Nanobody variants against EthD

The target is the ethyl tert-butyl ether degradation protein EthD, from Actinomycetes.

Target sequence: MYRLTVLYPPPADPDHFREYYVNTHLPLAAKLPGLRAMRYSLDVRAAGGGDSPYFAIFEGDFDSQDAMIAALSSDEGKAVNADVANYATGGAQVIHYAPVAGT

Starting nanobody, numbered sequentially along the chain: QVQLVESGGGMVQPGGSLRLSCAASGFTYDLTVDSWVRRAPGKGPEWVSTIIGDYGTTYYADSVKGRFTISRDNAKNTLYLQMNSLKPEDTALYYCAREVVLLLGPEPPEYWGQGTQVTVSS

In silico complex, binder last:
Amino acid sequence: MYRLTVLYPPPADPDHFREYYVNTHLPLAAKLPGLRAMRYSLDVRAAGGGDSPYFAIFEGDFDSQDAMIAALSSDEGKAVNADVANYATGGAQVIHYAPVAGT
Amino acid sequence: QVQLVESGGGMVQPGGSLRLSCAASGFTYDLTVDSWVRRAPGKGPEWVSTIIGDYGTTYYADSVKGRFTISRDNAKNTLYLQMNSLKPEDTALYYCAREVVLLLGPEPPEYWGQGTQVTVSS
């Protein structure tokens, strides 16, 4: 299993981000070939209090890194990538990794 | 400077073999999709083969399946195409291409080499 995580710093228009992300972007992301599961939050908080460096988080699971790359290079993946600028005015930080089960 | 440089083309008889190489330099990206594309005389580009990721998952056009093998040596940052059982219709200028897979921006960068000529004739 391989995980894609996107961290979104605060956007200029949080209400637009919330509406657009849920109504437009996530439906596009759900079409990614090989996406096994996805999760997100629009309520990301700092443990020490104060302002969080991130407004939102996305996690997507694939069978492998190769499956993730194939999904991202597909027509569906290109559409998802092109759509990010429509809501993520604070940018997006992308990381990817193979989770290891805790003991 | 990012570059892709193909080599290994030449003239070969039908049924022969060639191995093409594509040396990549100046790349710092970790997510790429590497492909071979060919252009026969008087025709548009035709996709040949693609290799992706750490596992090296491969895809082939129907016209080359079973005859061509794509591979990549990540330590040398070099892409290969082993071409066996060559036919006159394989005559083309062969390009390597690298698409960088990014999640930011509307258009991911795509890079091309200048091509290496393969000619299959008796």
């Amino acid at each position: 299993m391989y995980r894609l995580t996107v961290l979104y710093p605060p956007p200029a228009d949080p209400d637009h981000f919330r509406e657009y992300y849920v109504n437009t972007h996530l439906p596009l992301a759900a079409k990614l070939p090989g996406l096994r599961a996805m999760r997100y939050s629009l309520d990301v908080r700092a443990a020490g209090g104060g302002d969080s460096p991130y407004f939102a988080i996305f996690e997507g699971d694939f069978d492998s890194q190769d499956a993730m790359i194939a999904a991202l290079s597909s027509d569906e993946g290109k559409a998802v990538n092109a759509d990010v600028a429509n809501y993520a005015t604070g940018g997006a930080q992308v990381i990817h990794y193979a989770p290891v089960a805790g003991t | 400077q990012v570059q892709l440089v193909e080599s290994g083309g030449g003239m070969v008889q039908p049924g022969g073999s060639l191995r093409l190489s594509c040396a990549a330099s100046g790349f710092t990206y970790d997510l790429t999709v590497d492909s071979w594309v060919r252009r026969a005389p008087g025709k548009g580009p035709e996709w040949v083969s693609t290799i992706i990721g750490d596992y090296g998952t491969t895809y082939y056009a129907d016209s080359v399946k079973g005859r061509f093998t794509i591979s990549r040596d990540n330590a040398k940052n070099t892409l290969y195409l082993q071409m066996n059982s060559l036919k006159p219709e394989d005559t083309a200028l062969y390009y390597c291409a690298r698409e960088v897979v990014l999640l930011l921006g509307p258009e991911p960068p795509e890079y091309w080499g200048q091509g290496t000529q393969v000619t299959v004739s008796s």

Every structure and outcome here is a computed prediction, and none comes from an experiment.

1. We begin with D54→S/Y55→E/P109→L. In the binder's CDR2, D54 and Y55 lie along target S64 to D66, while P109 in CDR3 has no lasting partner. Predicted affinity is essentially unchanged, so the starting design remains the parent, our best so far. S54 gives up its hydrogen bonds, but E55 adds bonds to target S64 and the Q65 backbone, so loss and gain may cancel.

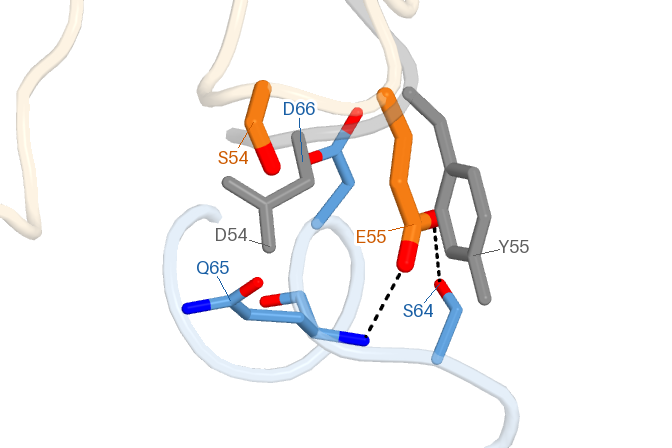
Y55→E and D54→S beside target S64, Q65 and D66, with old side chains gray, new ones orange and target residues blue. Throughout, dashed lines are the polar contacts of just the one model drawn; a bond that most other predictions lack is treated as absent in the text.

2. Next, V101→F enlarges a CDR3 valine that rests against target L72. The modelled interaction gets much weaker. The candidate cannot be placed reliably on the target, but a rigid aromatic ring may be too bulky for the space beside this helix.

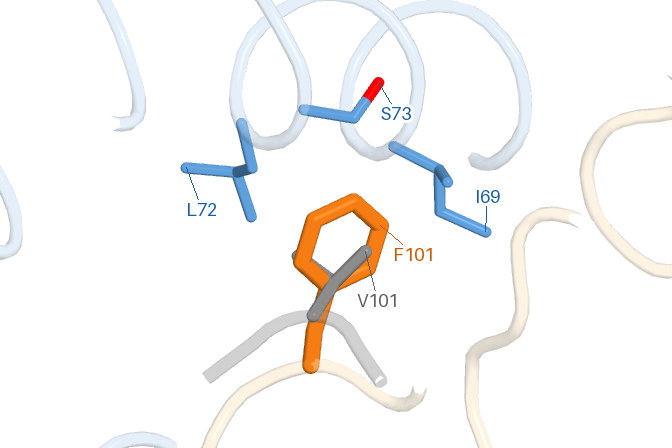
V101→F laid onto the parent's pose, near target I69, L72 and S73.

3. G56→Y/T57→R changes two CDR2 residues whose backbones hydrogen-bond to target D66, as does the threonine's hydroxyl. The pair is expected to hurt. Its new contacts are uncertain, though large side chains could plausibly distort the turn that cradles the aspartate.

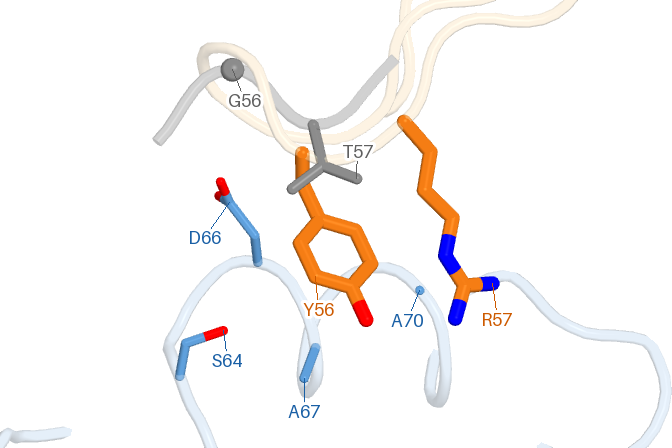
G56→Y and T57→R with target S64, D66, A67 and A70.

4. In L31→E/T57→V, the CDR1 leucine being replaced touches target M68, I69 and H96, and the threonine bonds to target D66. Predicted affinity falls, and no dependable pose emerges. The cost could come from putting a charge on a greasy patch, from losing the hydroxyl, or from both.

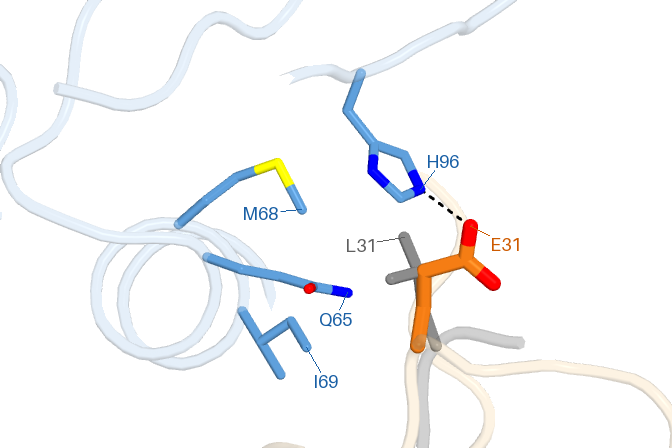
L31→E among target Q65, M68, I69 and H96.

5. Now take V101→L/L103→D in CDR3. Both old residues touch target L72, and L103 also meets V94 and bonds to N81 through its backbone. The swaps are predicted to stabilize the complex, and this candidate becomes the parent. L101 spans target I69, L72 and S73, D103 hydrogen-bonds to target N81, and binder L102 settles against L72. Leucine may offer extra reach without phenylalanine's bulk, although we cannot credit either swap alone.

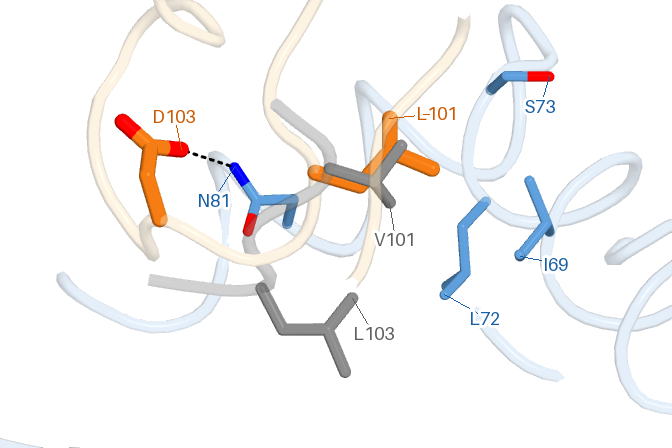
V101→L and L103→D with target I69, L72, S73 and N81, the old binder laid onto the new pose.

6. V33→W/Y59→M alters two peripheral contacts: V33 in CDR1 only grazes target I69 and S73, and Y59 in CDR2 just reaches target A70. Predicted affinity falls sharply. Without a trustworthy pose, we can only suspect that tryptophan crowds the helix.

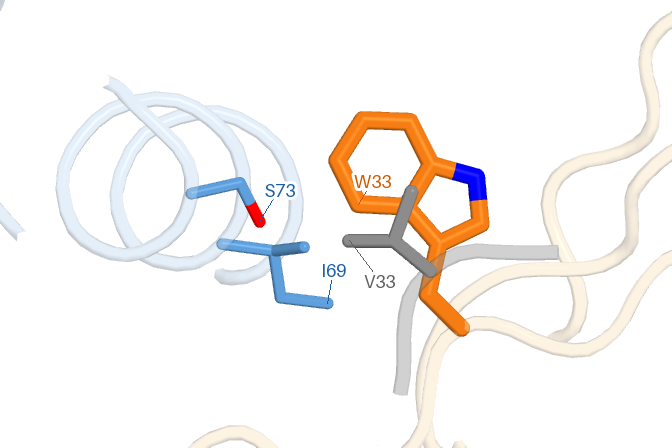
V33→W near target I69 and S73.

7. With D54→S/Y55→G/D103→L, we shorten two CDR2 residues lying along target Q65 and D66, and replace the aspartate bonded to target N81. The modelled interaction gets weaker. L103 regains target L72 and V94, but S54 and G55 hardly engage, binder D30 loses its bond to H96, and binder L102 leaves L72. The restored packing apparently fails to cover those losses.

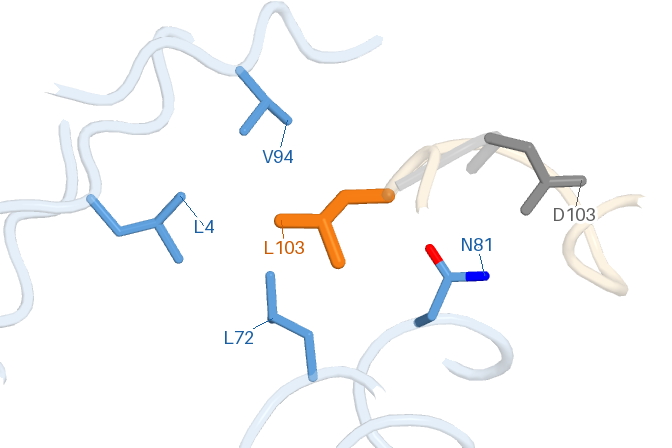
D103→L with target L4, L72, N81 and V94, the old binder laid onto the new pose.

8. D54→E/Y55→E/L104→F changes the same CDR2 pair beside target Q65 and D66, plus a CDR3 leucine sitting on target V84 and A92. Predicted affinity rises, and all three swaps carry forward. The glutamates keep the backbone hydrogen bonds, although E55 brings a like charge near target D66 and binder L31 loses M68. F104 retains leucine's partners and also presses on target N81 and V94. That wider coverage is a likely contributor, but it is not tested alone.

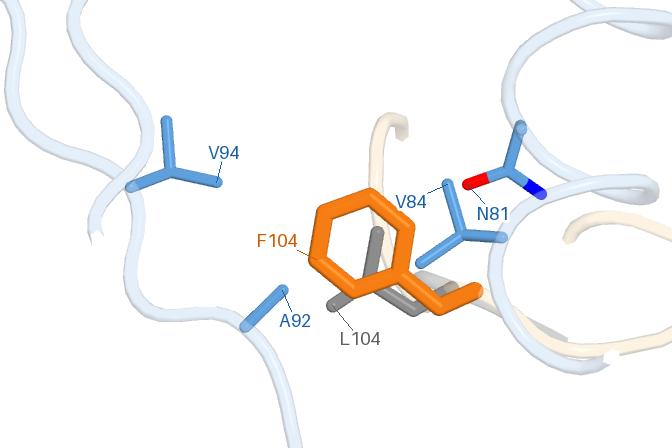
L104→F with target N81, V84, A92 and V94.

9. E55→Y restores tyrosine where glutamate lies against the similarly charged target D66. Predicted affinity holds about level, so the parent keeps E55. Tyrosine makes the same backbone bond, removes the like charge and adds contact with target S64. The backbone seems to matter more here than the choice between these side chains.

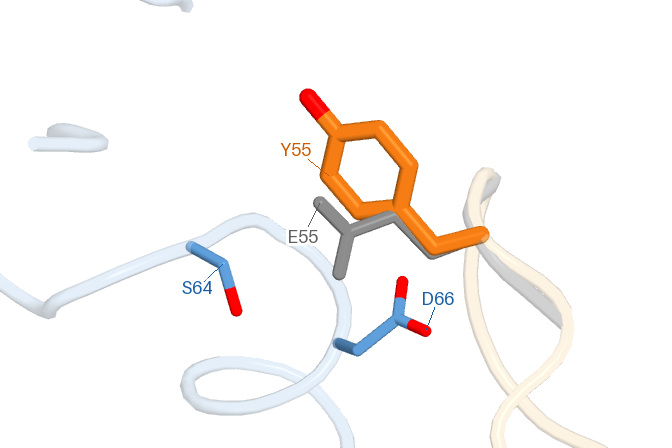
E55→Y beside target S64 and D66.

10. Consider G53→N/F104→S. The CDR2 glycine skims target Q65, D66 and I69, while the phenylalanine covers target N81, V84, A92 and V94. This combination is predicted to destabilize the complex severely. Its geometry is unresolved, but serine would probably leave the hydrophobic patch bare, and asparagine may not fit where glycine does.

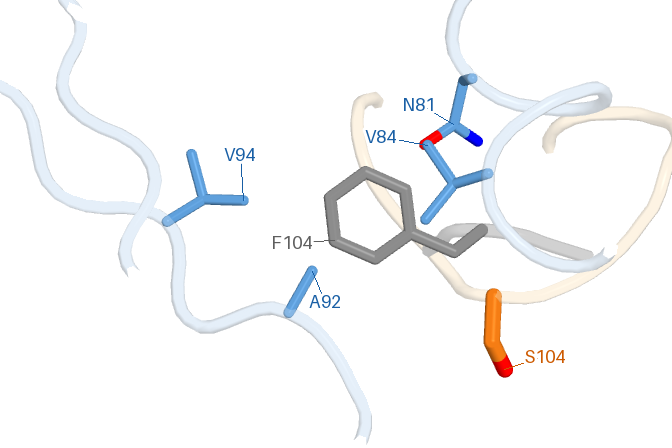
F104→S with target N81, V84, A92 and V94.

11. G56→K/F104→R/G105→A replaces that same ring and two glycines, whose backbones bond to target D66 and N81 respectively. The modelled interaction gets far weaker. K56 keeps its backbone bond, but R104 and A105 find no stable partner, and binder D103 loses its bonds to N81. The damage appears centred on CDR3, where arginine is a poor match for a nonpolar surface.

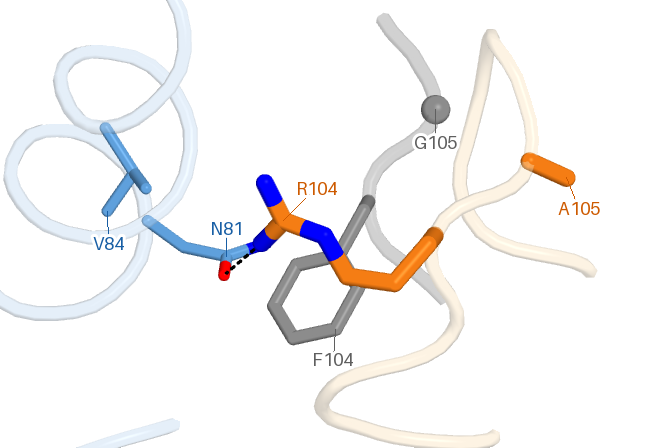
F104→R and G105→A with target N81 and V84, the old binder laid onto the new pose.

12. T32→Y is a single swap in CDR1, where threonine only brushes target I69. It is expected to help, and this candidate becomes the parent. Tyrosine also makes only glancing contact with I69, and binder F104 loses its packing against target N81, so the contacts do not explain the gain.

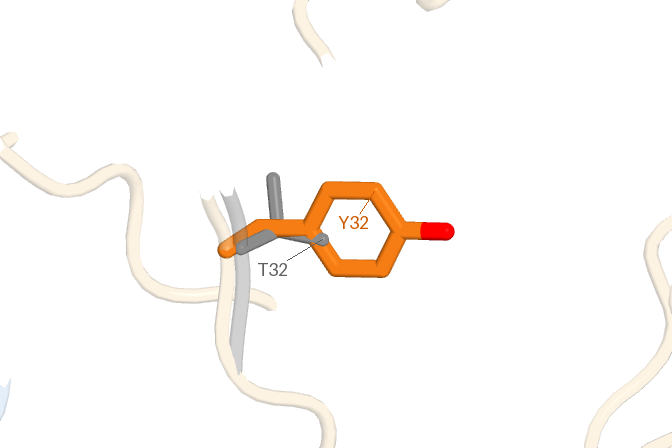
T32→Y, with no target residue close enough to draw.

13. I52→R puts a positive charge in CDR2, where isoleucine nestles against target D66, I69 and A70. Predicted affinity falls steeply. Arginine still touches I69 and A70 and forms a salt bridge with D66, yet binder E54 and E55 lose their backbone bonds to that aspartate. The new ion pair seems a poor trade for the network it disturbs.

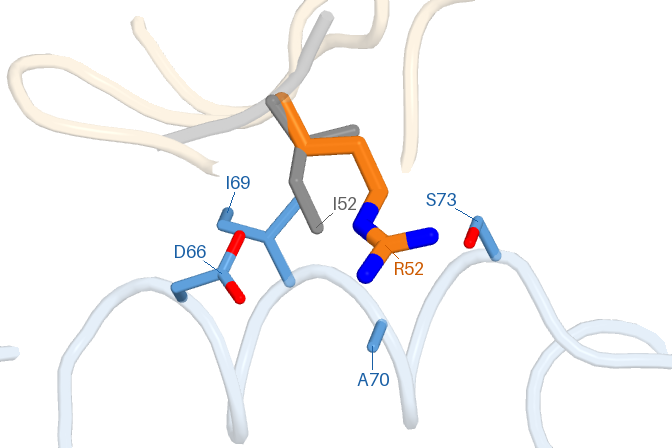
I52→R with target D66, I69, A70 and S73.

14. I52→L/E54→S/L101→V works along one target helix, where isoleucine meets D66, I69 and A70, glutamate bonds to Q65 and D66, and leucine covers I69, L72 and S73. Together the swaps are expected to hurt badly. L52 keeps the same partners, but S54 loses its bonds, V101 no longer reaches target I69, and binder E55 loses its backbone bond to D66. Since serine 54 is tolerated in candidate 1, the cost may depend on the accompanying swaps.

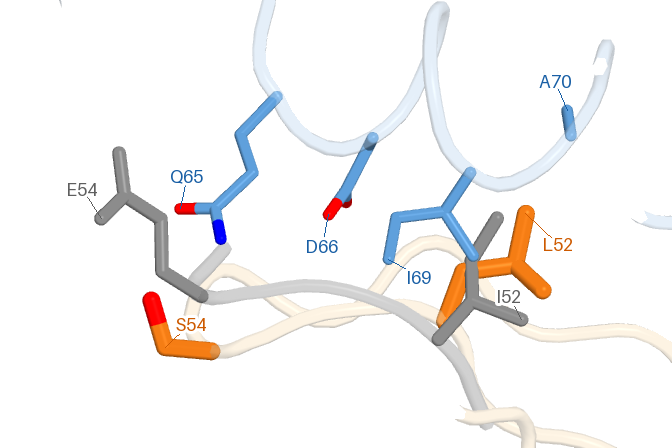
I52→L and E54→S with target Q65, D66, I69 and A70.

15. In V33→I/G56→E/F104→I, the valine starts at the edge of target I69 and S73, the glycine bonds to D66, and the ring covers V84, A92 and V94. The modelled interaction gets much weaker. I33 gains packing on target I69, among other new contacts, but binder positions 54 to 56 all lose their backbone bonds to D66, perhaps through charge repulsion or a strained turn. I104 also loses target A92 and the bond to N81, so both loops may contribute.

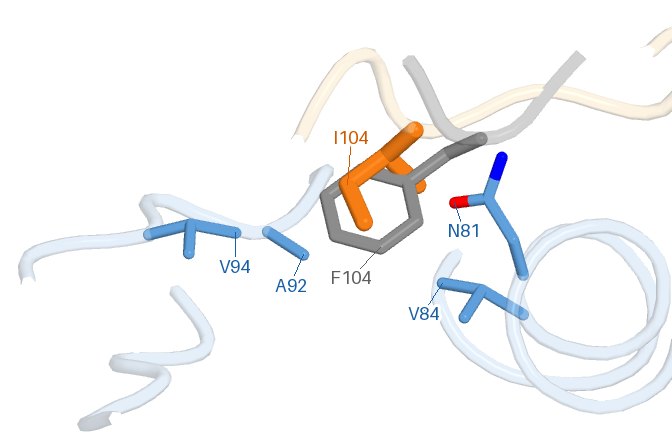
F104→I with target N81, V84, A92 and V94.

16. E99→D/F104→Q shortens the CDR3 glutamate that forms a salt bridge with target K78, and replaces the ring over V84, A92 and V94. We see a large fall in predicted affinity. D99 keeps the bridge, while Q104 scarcely reaches target A92, and binder D103 and G105 lose hydrogen bonds to N81. This suggests that the ring helps hold its neighbours in place.

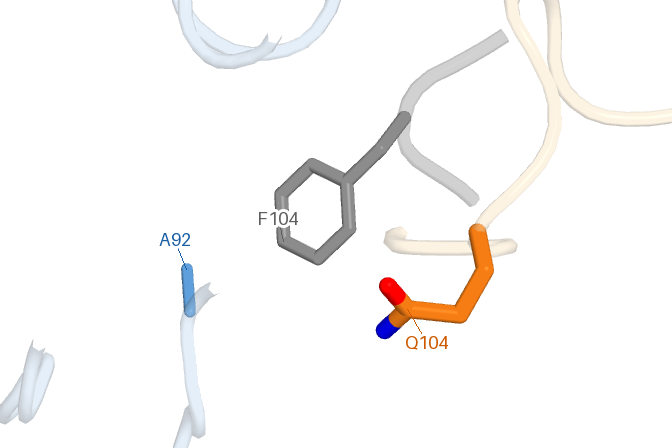
F104→Q near target A92, the old binder laid onto the new pose.

17. E54→K/E99→D reverses a charge beside target Q65 and D66, and again shortens the partner of target K78. The pair is predicted to destabilize the complex. K54 keeps the backbone bond to D66 but lets go of Q65, and this time D99 makes no salt bridge. Aspartate's reach may be marginal, though either swap could be responsible.

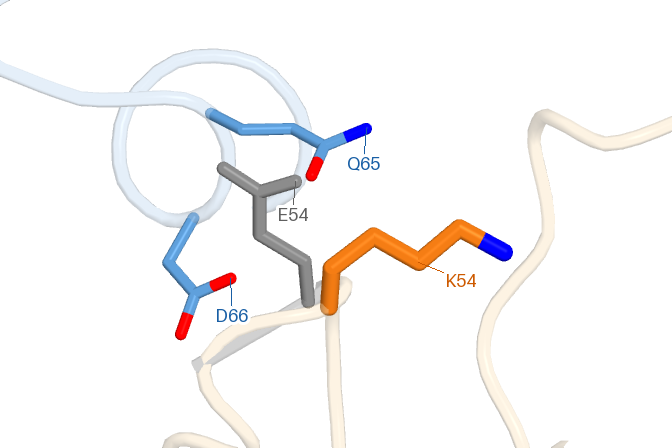
E54→K beside target Q65 and D66.

18. Y32→A/Y59→D removes two binder tyrosines that lightly touch target I69 and A70, respectively. The swaps are expected to hurt a great deal. A32 still grazes I69, D59 has no steady partner, and binder L102 loses contact with target L4. These small changes hardly explain so large an effect, and the rings may instead support the binder's loops.

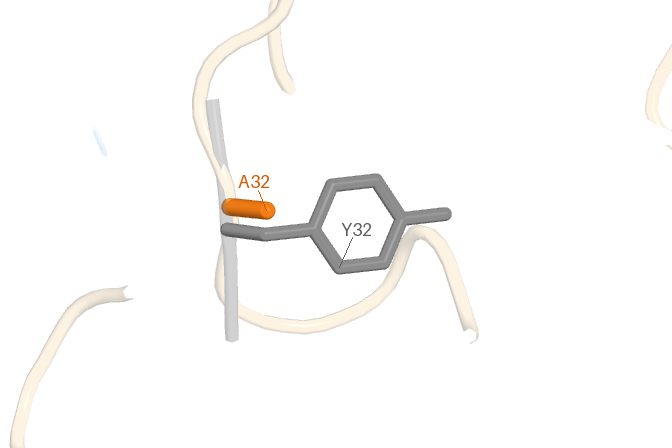
Y32→A, with no target residue near enough to show.

The best design overall is candidate 12, which carries T32→Y/D54→E/Y55→E/V101→L/L103→D/L104→F. Its interface is confidently modelled, and its predicted interaction is far stronger than that of the start.

Final sequence: QVQLVESGGGMVQPGGSLRLSCAASGFTYDLYVDSWVRRAPGKGPEWVSTIIGEEGTTYYADSVKGRFTISRDNAKNTLYLQMNSLKPEDTALYYCAREVLLDFGPEPPEYWGQGTQVTVSS

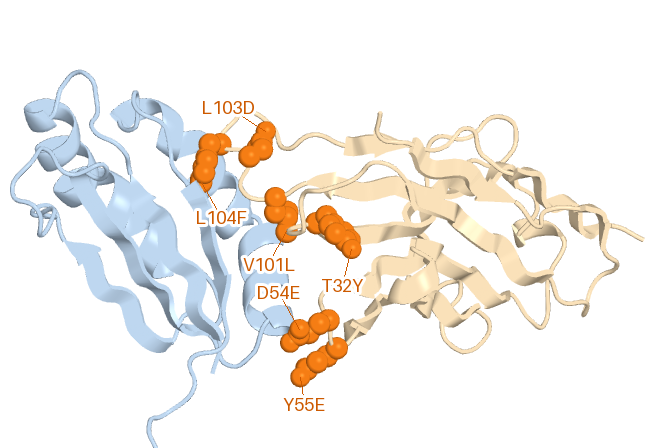
The whole final complex, with the target pale blue, the binder pale orange and side chains that differ from the start as orange spheres.

So what does EthD want from a binder? At target D66, the predictions favor a CDR2 turn that offers backbone hydrogen bonds from binder positions 54 to 57, plus the hydroxyl of T57. Position 55 accepts tyrosine or glutamate. Along the target helix from I69 to S73, they favor aliphatic side chains, with isoleucine at binder 52 and leucine at 101.

Over target V84, A92 and V94, the preferred design places phenylalanine at binder 104, with L102 covering target L4, L72 and V94 nearby. Binder D103 and the backbone from 103 to 105 hydrogen-bond to target N81. At the edges, binder E99 pairs with target K78, and binder D30 and L31 meet target H96. Tyrosine is favored at binder 32, for reasons the contacts leave open.

The predictions argue against arginine at binder 52 and phenylalanine at 101. Less directly, because the swaps come in groups, they also disfavor small, polar or charged residues at 104 and replacing the glycines at 53, 56 and 105. An added contact is not expected to help if it costs the hydrogen bonds around target D66 or N81.